# Side-chain changes in a nanobody against FdhD

The nanobody covered a surface of the bacterial sulfur carrier protein FdhD made up of a short strand, the loops on either side of it and several nearby helices. This surface mixed hydrophobic side chains, charged groups and accessible backbone. All structures and effects on binding described here came from computational prediction, not from laboratory experiments.

Target sequence: MSAGKNTTFYQALHCNKKGVCQIDSIELIGEEPLMIRVEDKPYSVVMRTPGEEVFHAAGICLGEGIVDSPDDFKTIGHDINLDPNIVDIWLTPERKKKIPDLLKRKSYISQTSCGICGKQLIKDLHQVLIPAEDGFKVDIEGIFNCVKMLSKKQNYYPRTRGSHAALLFDDQLEILTFAEDVGRHNALDKAIGKAFMDRTLSKASLLVLSSRISYELVQKAARAHLPMIISKSRPTALAVQMGQSLNMTLACAFEGSKLLVLCGEDRIIKK

Starting nanobody: QVQLQESGGGLVQPGGSLRLSCAASGTSSFKYFAGWYRQAPGKERELVASIGTAGRTNYAESVEGRFTISRDNVKNTLYLQMNSLKPEDTAMYYCRDFVTNSWGQGTQVTVSS

Folding the sequences together gives this model.
Amino acid sequence: MSAGKNTTFYQALHCNKKGVCQIDSIELIGEEPLMIRVEDKPYSVVMRTPGEEVFHAAGICLGEGIVDSPDDFKTIGHDINLDPNIVDIWLTPERKKKIPDLLKRKSYISQTSCGICGKQLIKDLHQVLIPAEDGFKVDIEGIFNCVKMLSKKQNYYPRTRGSHAALLFDDQLEILTFAEDVGRHNALDKAIGKAFMDRTLSKASLLVLSSRISYELVQKAARAHLPMIISKSRPTALAVQMGQSLNMTLACAFEGSKLLVLCGEDRIIKK
Amino acid sequence: QVQLQESGGGLVQPGGSLRLSCAASGTSSFKYFAGWYRQAPGKERELVASIGTAGRTNYAESVEGRFTISRDNVKNTLYLQMNSLKPEDTAMYYCRDFVTNSWGQGTQVTVSS
């Protein structure tokens, strides 16, 4: 029926400390529900910025183990009435046989931990995740060039200040995919989902995130076999523990010229 | 905006063949997932054939072995080769681009008994 807007203008009262106020027109980031159905049953509802719904859903399916390859989809697309807020997913018979229990859960990614035992969570996730392969290396200047490119690609953030971004590079540091969304998880799922559907995900080697790295973002990256994540904010402690156990490189770039490498420093060429 | 235009329908005798084409204008994602649907009078629109990112095809049981979906990503065109046509294949045929959320206007196929 109606398509959600990726941004919307609002009138707001802009005041200083002295109480002098004026009405400004400001642009705000869009946030709308997306319903994902798998085999004609509700699977997940996520709040996201409208756009790239099929790629978003594909990324979620990869991250949650519903699919391992785009060929596991029989079809993926909007519902028959083309509702922009619904994606319908049908799996091949072969794929359905492999994952009957997964199709019954609502989401295998839980909330960020408040009181959850991190050691047990890492063991559970390690049983379904494969450690990253060695081979990709990058020098420090290459890392900073990739981080700089994230800001150049961001379109919503300068206008709304309300979005996050994910940017994927191949092993030659060429851009594969980019996404921006109100939610950091959505931005990553969209970027991964597009590379997945393009069948270029196997080339992806370096991920740049505008947000901090949480354990959920490490899990999604690990499902995509990404060996390296660079963020603009420090990762969480659990994210670093996961990255270490999965042979990943996690680092954050700060102050325009400094890099903290939290794990996996062998992939970074010093000098 | 993506616009889709089907062509190639018409009247054919049972046992005959037709080839449907769907040309896309503007930005298109036929390289990802695309398909053909049909709708007979008084019935719901049904998926006839689909083709995925690596060229994996899927067919409705009623048309398997008789219909072949294909595409040309250079020409941005989706095809449906329909052989051994039966009166029950009579319907309006629609192409669909699953990623850009687009339908064509349809082309009529009539198989006279």
């Amino acid at each position: 029926m109606s398509a959600g807007k990726n941004t919307t203008f609002y009138q707001a009262l802009h005041c200083n400390k002295k109480g002098v106020c004026q009405i400004d027109s400001i642009e705000l980031i869009g946030e709308e529900p997306l319903m994902i159905r798998v085999e004609d049953k509700p699977y997940s509802v996520v709040m996201r910025t409208p756009g790239e719904e099929v790629f978003h859903a594909a990324g979620i399916c990869l991250g949650e183990g519903i699919v391992d390859s785009p060929d596991d989809f029989k079809t993926i697309g909007h519902d028959i009435n083309l509702d922009p807020n619904i994606v319908d997913i049908w799996l091949t018979p072969e794929r359905k046989k492999k994952i009957p229990d997964l199709l019954k859960r609502k989401s295998y990614i839980s909330q960020t931990s408040c009181g959850i035992c991190g050691k047990q969570l890492i063991k559970d996730l390690h049983q379904v995740l494969i450690p990253a392969e060695d081979g990709f290396k990058v020098d420090i200047e290459g890392i900073f060039n990739c981080v700089k490119m994230l800001s150049k690609k961001q379109n919503y953030y300068p206008r709304t200040r309300g979005s996050h971004a994910a940017l994927l590079f191949d092993d030659q540091l060429e851009i594969l995919t980019f996404a921006e969304d109100v939610g950091r998880h959505n931005a990553l799922d969209k970027a991964i989902g597009k590379a997945f559907m393009d069948r270029t995900l196997s080339k992806a080697s370096l991920l740049v995130l505008s947000s901090r790295i949480s354990y959920e973002l490490v899990q999604k990256a690990a499902r995509a076999h990404l060996p390296m994540i660079i963020s603009k904010s420090r990762p969480t402690a659990l994210a670093v523990q996961m990255g270490q156990s999965l042979n990943m490189t996690l680092a954050c770039a700060f102050e325009g010229s400094k890099l903290l490498v939290l794990c996996g420093e062998d992939r970074i060429i010093k000098k | 905006q993506v616009q889709l235009q089907e062509s190639g329908g018409g009247l054919v005798q049972p046992g005959g063949s037709l080839r449907l084409s769907c040309a896309a204008s503007g930005t298109s994602s036929f390289k990802y997932f695309a398909g053909w649907y049909r709708q007979a009078p008084g019935k719901e629109r049904e998926l006839v054939a689909s083709i995925g990112t690596a060229g994996r095809t899927n067919y409705a049981e009623s048309v398997e072995g008789r219909f072949t979906i294909s595409r040309d990503n250079v020409k941005n065109t989706l095809y449906l080769q329909m052989n051994s046509l039966k009166p029950e294949d009579t319907a309006m045929y629609y192409c669909r681009d699953f990623v850009t959320n687009s339908w064509g206007q349809g082309t009529q196929v009539t198989v006279s008994s």

Residues are numbered sequentially along each chain, without an antibody numbering scheme. All changes were in the nanobody, and each variant was compared with its parent, the best design up to that point.

## Y32V

Y32V was predicted to impair binding. In CDR1, Tyr32 had rested against target Phe55, Met197 and Asp198 and hydrogen-bonded to Asp198. The variant could not be placed reliably on the target, probably because valine has neither the ring's reach nor its hydroxyl. The starting design remained the parent.

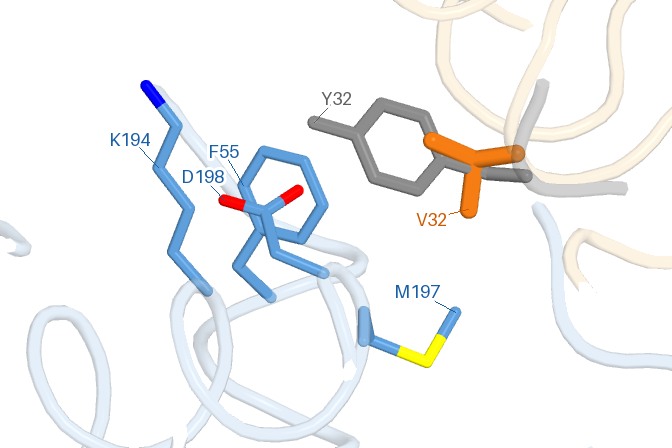
Y32V overlaid on the parent's pose near target Phe55, Met197 and Asp198, with the old side chain gray, the new one orange and target residues blue. Dashes in these pictures mark polar contacts in a single prediction; the text goes by what most predictions agree on, which may be fewer bonds.

## T53I/A54G

With T53I/A54G in CDR2, the modelled interface improved greatly. Thr53 had touched target Met197, whereas Ile53 reached Arg199 as well. Gly54 gave up alanine's contact with Arg199 and formed a backbone hydrogen bond to target Asp71. Elsewhere, Lys31 gained a salt bridge to target Asp198, and Phe33 met target Lys74. Added hydrophobic surface and a more flexible backbone may both have helped, and the pair was carried forward.

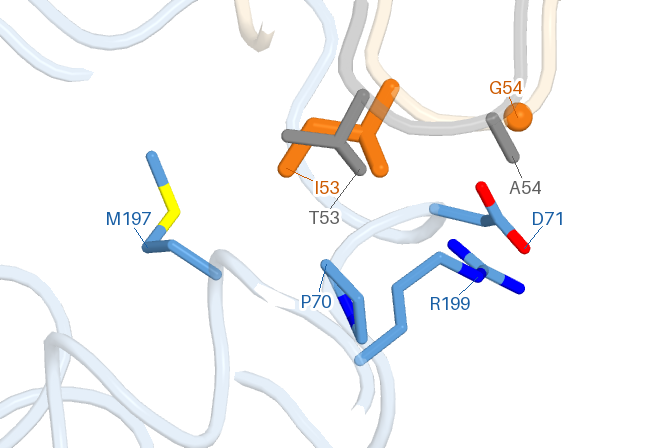
T53I/A54G with target Pro70, Asp71, Met197 and Arg199.

## N58D

Computed binding went up with N58D. This CDR2 position lay against target Lys74 both before and after. A negative charge beside the lysine is a plausible explanation, although no salt bridge appeared. This variant became the parent.

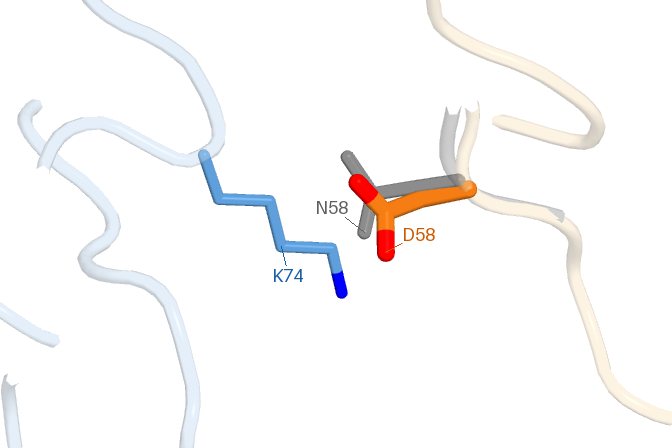
N58D beside target Lys74.

## F33E/R96N/N101Q

F33E/R96N/N101Q was predicted to impair binding severely, and was discarded. Phe33 had covered target Phe73 through Ile76 and Met197. In CDR3, Arg96 had hydrogen-bonded to the backbone of target His78 and Asp79, and Asn101 to that of Leu82. No dependable pose emerged, so the cost of a charge against hydrophobic surface could not be separated from that of disturbing these bonds.

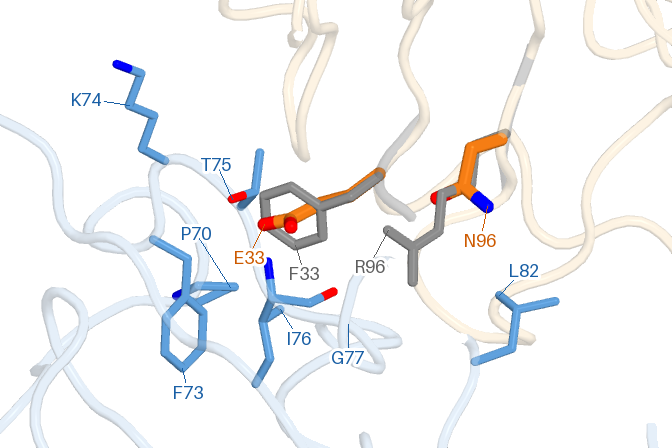
F33E/R96N overlaid on the parent's pose near target Phe73 through Gly77.

## I53S/R56K

The modelled interface deteriorated sharply with I53S/R56K, leaving the parent in place. Ser53 hydrogen-bonded to target Arg199 but lacked isoleucine's contacts with Pro70 and Met197. Arg56, in CDR2, had formed a salt bridge with target Glu94, whereas Lys56 only grazed Asp71 and Thr92. Keeping the positive charge thus did not preserve the bridge in this variant.

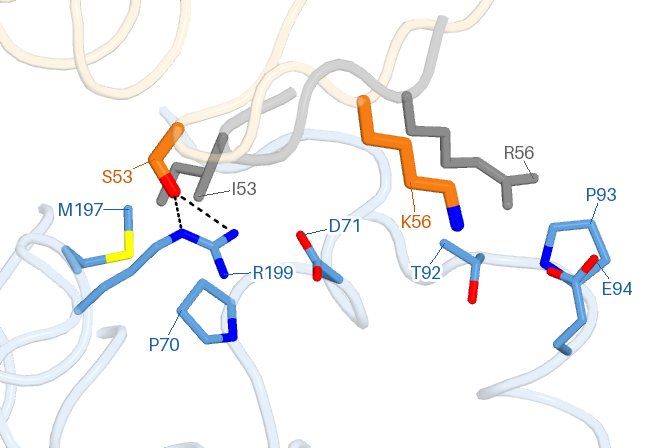
I53S/R56K with target Pro70, Glu94, Met197 and Arg199.

## I53Q/F98P

I53Q/F98P brought computed binding down and was not retained. Gln53 hydrogen-bonded to the backbone of target Met197 and still touched Arg199, but left Pro70. In CDR3, Pro98 made a main-chain hydrogen bond with target His78 while losing phenylalanine's cover of Thr75, Ile76 and Gly77. The new polar bonds apparently did not repay the lost packing.

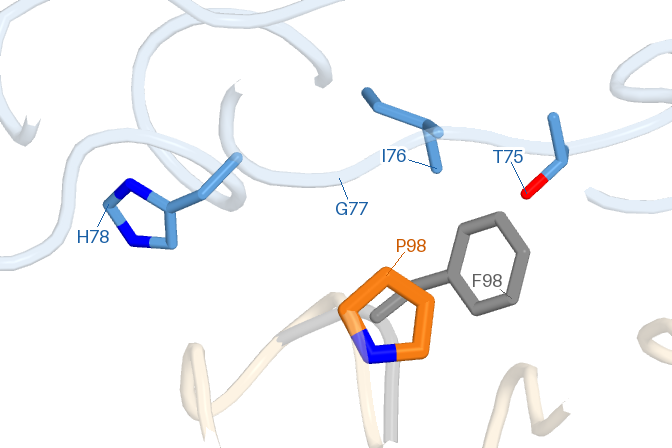
F98P with target Thr75 through His78.

## S28V/F33T/G52N

S28V/F33T/G52N was predicted to improve binding, and became the parent. Position 28 in CDR1 had no lasting target contact in either form. Thr33 kept only target Thr75 from the broad footprint of Phe33, and Ile53 lost Arg199. However, where Gly52 in CDR2 had made no stable contact, Asn52 hydrogen-bonded to the backbone of target Asp71 and Phe73 and lay against Lys74. The smaller residue 33 may have made room for this amide, but no change was tested alone.

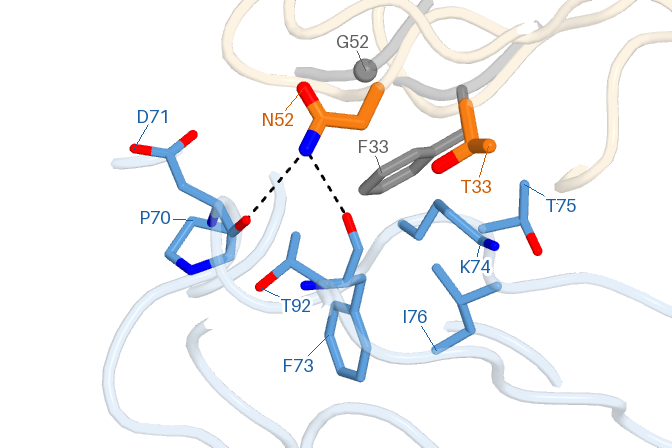
F33T/G52N with target Asp71, Phe73, Lys74 and Thr75.

## R56M/D58Q

Computed binding went down steeply with R56M/D58Q, and the parent stood. The changes removed the charges facing target Glu94 and Lys74, and the complex could no longer be modelled with confidence. Lost electrostatic complementarity was a likely cause, though either position could have been responsible.

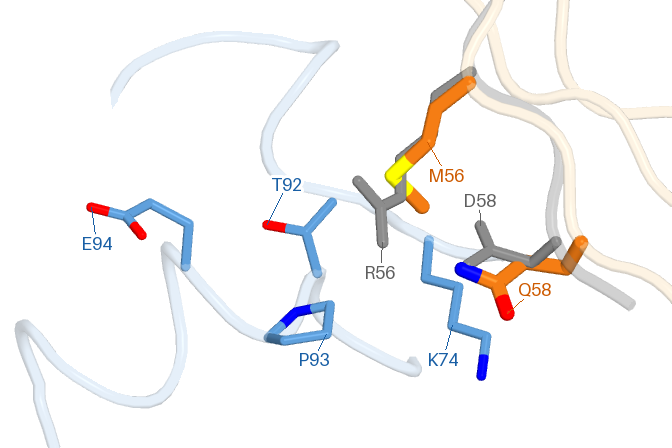
R56M/D58Q with target Lys74 and Glu94.

## N52S/I53S

N52S/I53S made the modelled interface deteriorate markedly and was dropped. Ser52, probably too short to replace asparagine's backbone bonds, merely brushed target Phe73 and Lys74. Ser53 again traded target Pro70 and Met197 for a hydrogen bond to Arg199. Gly54, Arg96 and Asn101 also each lost a hydrogen bond, suggesting that the disturbance spread beyond CDR2.

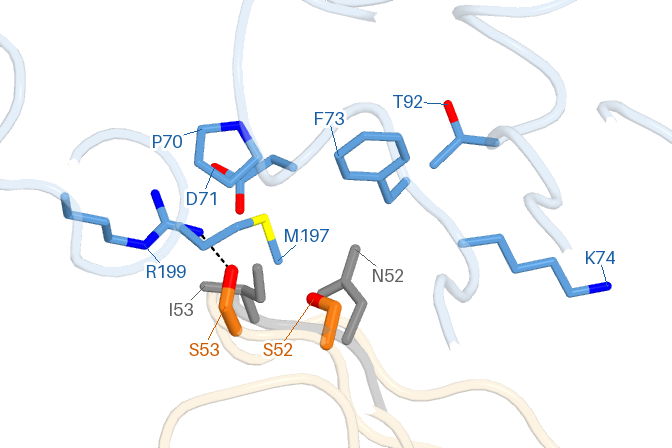
N52S/I53S with target Pro70, Phe73, Lys74, Met197 and Arg199.

## F98N

F98N was predicted to impair binding greatly and was rejected. Asn98 retained the main-chain bond that Phe98 made with target His78 in this parent, but no longer covered Thr75 and Gly77. Although Arg96 gained contact with target Ile80, it lost a bond to the target backbone, as did Asn52 and Asn101. The flat ring therefore seemed to help seat the wider interface.

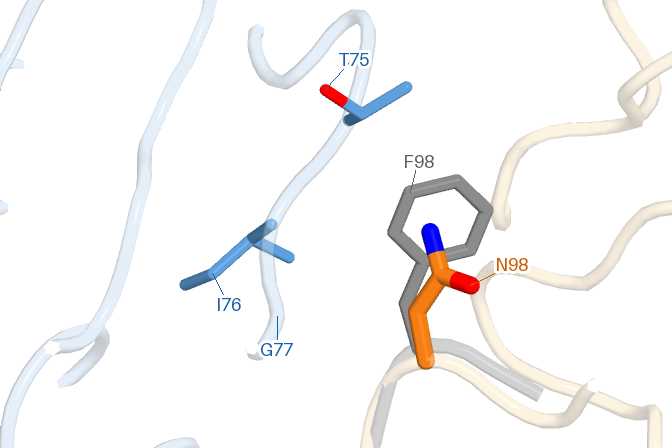
F98N with target Thr75, Ile76 and Gly77.

## R96Y/F98Q/V99E

With R96Y/F98Q/V99E, computed binding went far down, and the parent was kept. No reliable pose was found. These CDR3 changes removed the arginine that bonded to the target backbone and the ring over the target strand. They also put a charge where Val99 had met the hydrophobic target residues Val54 and Phe55. Any of the three could have contributed.

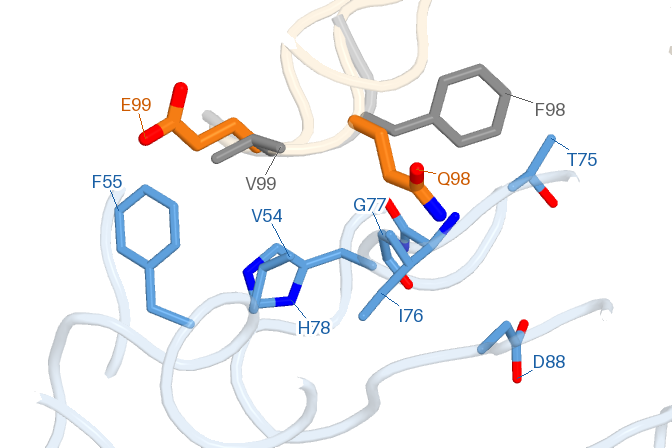
F98Q/V99E overlaid on the parent's pose near target Val54, Phe55, Thr75 and Gly77.

## V28I/T33F/I53T

The modelled interface deteriorated with V28I/T33F/I53T, which was set aside. Residue 28 still had no stable contact. Phe33 regained its broad footprint on the target, while Thr53 exchanged target Pro70 and Met197 for a hydrogen bond to Arg199. The extra aromatic contact was evidently not enough, perhaps because hydrophobic packing at position 53 mattered more.

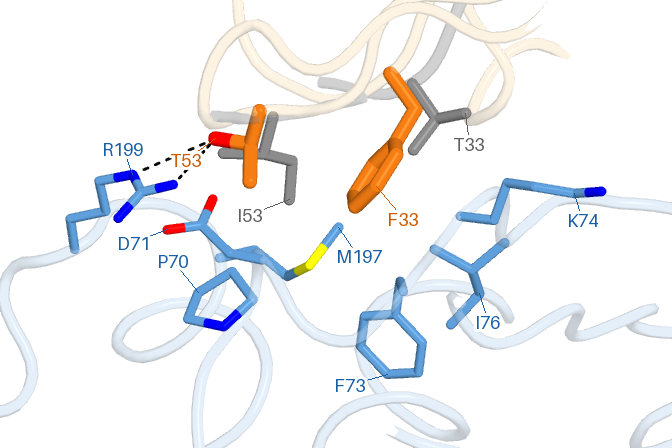
T33F/I53T with target Pro70, Phe73, Ile76, Met197 and Arg199.

## R96I

R96I was predicted to impair binding, so Arg96 stayed. Isoleucine cannot donate side-chain hydrogen bonds to the backbone of target His78 and Asp79, and it found no lasting contact instead. Phe98 also slipped off target Gly77. A new bond from Thr33 to the backbone of target Ile76 apparently fell short of compensating.

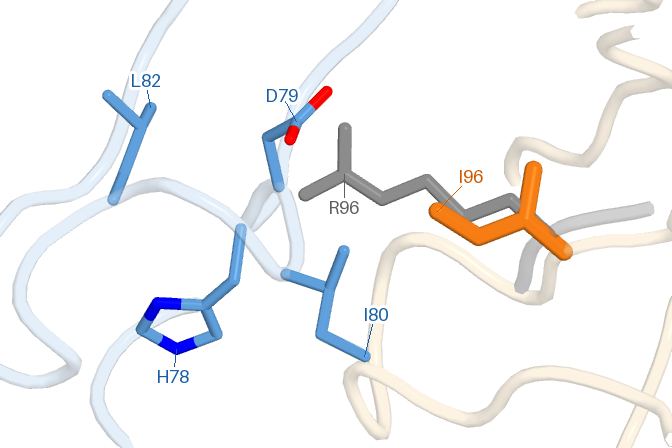
R96I with target His78, Asp79, Ile80 and Leu82.

## R96I/F98R/V99I

R96I/F98R/V99I sent computed binding down substantially and was not adopted. Ile96 touched target Leu82 but again lacked arginine's bonds. Arg98 added a bond to the backbone of target His78 yet left Thr75, while Ile99 preserved valine's contacts. Framework Trp103 lost both its packing and its hydrogen bond with target Ile80. The larger loss than with R96I alone pointed to an added cost at position 98 or 99.

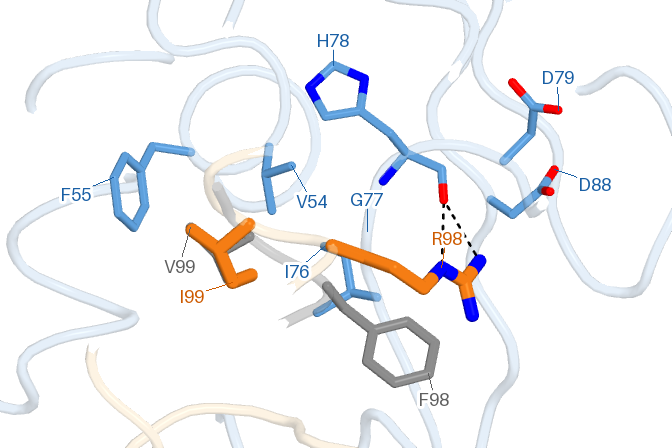
F98R/V99I with target Val54, Phe55, Gly77 and His78.

## Y32L/F98Q/N101V

Y32L/F98Q/N101V caused the modelled interface to deteriorate severely, and the parent remained. The variant had no trustworthy pose. It lacked two aromatic rings, the hydroxyl that had bonded to target Asp198 and the amide beside target His78 and Leu82. This agreed with the earlier single changes at 32 and 98, but left the role of 101 unresolved.

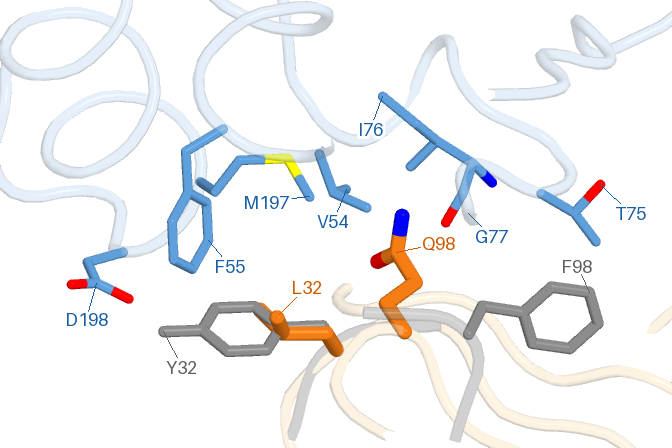
Y32L/F98Q overlaid on the parent's pose near target Phe55, Thr75, Met197 and Asp198.

## I53W

I53W was predicted to impair binding considerably and was not kept. Trp53 left target Pro70, lay against Arg199 and hydrogen-bonded to the backbone of Met197. Across the interface, Arg96 lost its bond to target Asp79 and Asn101 lost hold of target Leu82. The indole was probably too bulky for the site that isoleucine filled, and may have tilted the nanobody.

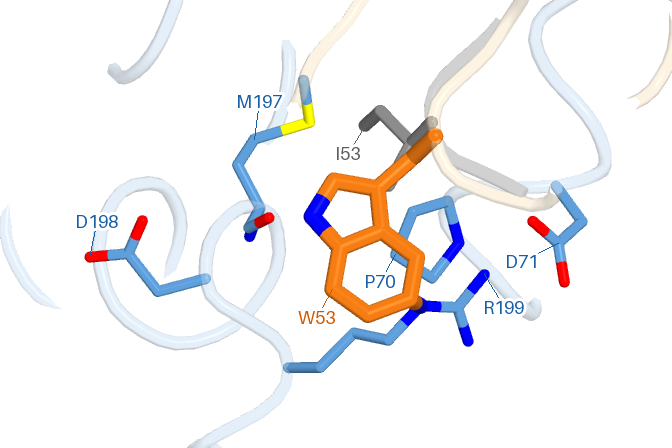
I53W with target Pro70, Met197 and Arg199.

## I53F/V99R/N101Q

Computed binding went down heavily with I53F/V99R/N101Q, which was also discarded. It placed a ring at the isoleucine site, a charge by target Val54 and Phe55, and a longer amide by target Leu82. Crowding was plausible, but without a credible pose no single cause could be assigned.

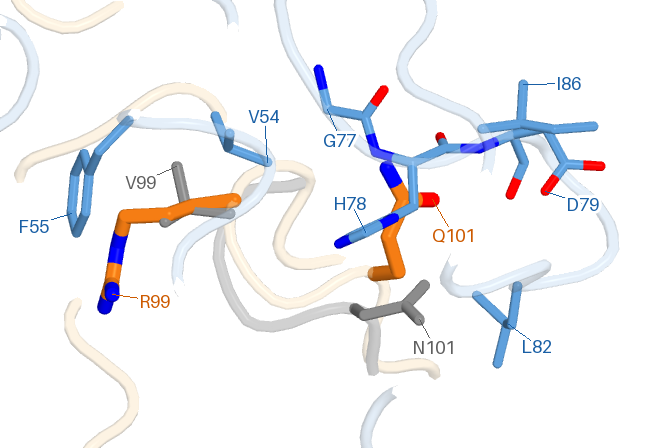
V99R/N101Q overlaid on the parent's pose near target Val54, Phe55, His78 and Leu82.

## What the predictions favored

The best design carried S28V/F33T/G52N/T53I/A54G/N58D. It had a confidently modelled interface and was predicted to bind far better than the starting nanobody.

Final nanobody: QVQLQESGGGLVQPGGSLRLSCAASGTVSFKYTAGWYRQAPGKERELVASINIGGRTDYAESVEGRFTISRDNVKNTLYLQMNSLKPEDTAMYYCRDFVTNSWGQGTQVTVSS

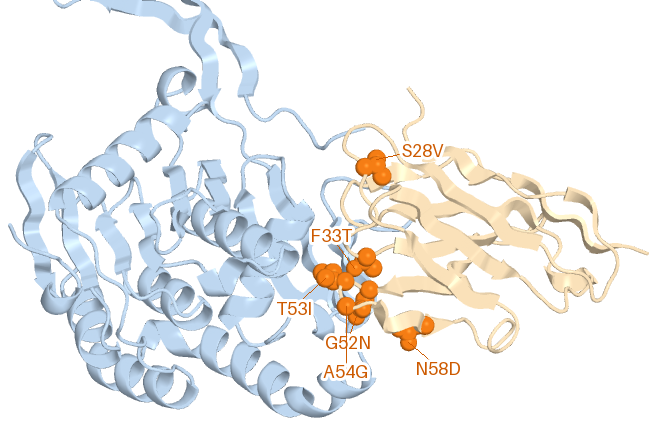
The final complex, with the target pale blue, the nanobody pale orange and the changed side chains as orange spheres.

The predictions favored aromatic residues at two positions: Tyr32 against target Phe55, Met197 and Asp198, and Phe98 over target Thr75 and Gly77. Position 53 was best served by a medium, branched hydrophobic side chain against target Pro70 and Met197. Val99 and framework Tyr37 and Trp103 supplied further packing in the best design.

The target's backbone was met by the hydrogen-bonding side chains of Asn52 and Arg96, with further bonds from Gly54 and Asn101. A small threonine sufficed at 33 alongside Asn52. Complementary charges placed Lys31, Arg56 and Asp58 opposite target Asp198, Glu94 and Lys74, respectively, although among these only Asp58 was tested alone.

The models argued against removing the ring at 32 or 98, replacing Arg96 with an aliphatic residue, or enlarging 53 to tryptophan. Variants with a polar residue at 53, a charge at 99 or neutral residues at 56 and 58 also fared poorly, though always with more than one change. Throughout, a new hydrogen bond was generally not predicted to make up for lost packing at 53 or 98.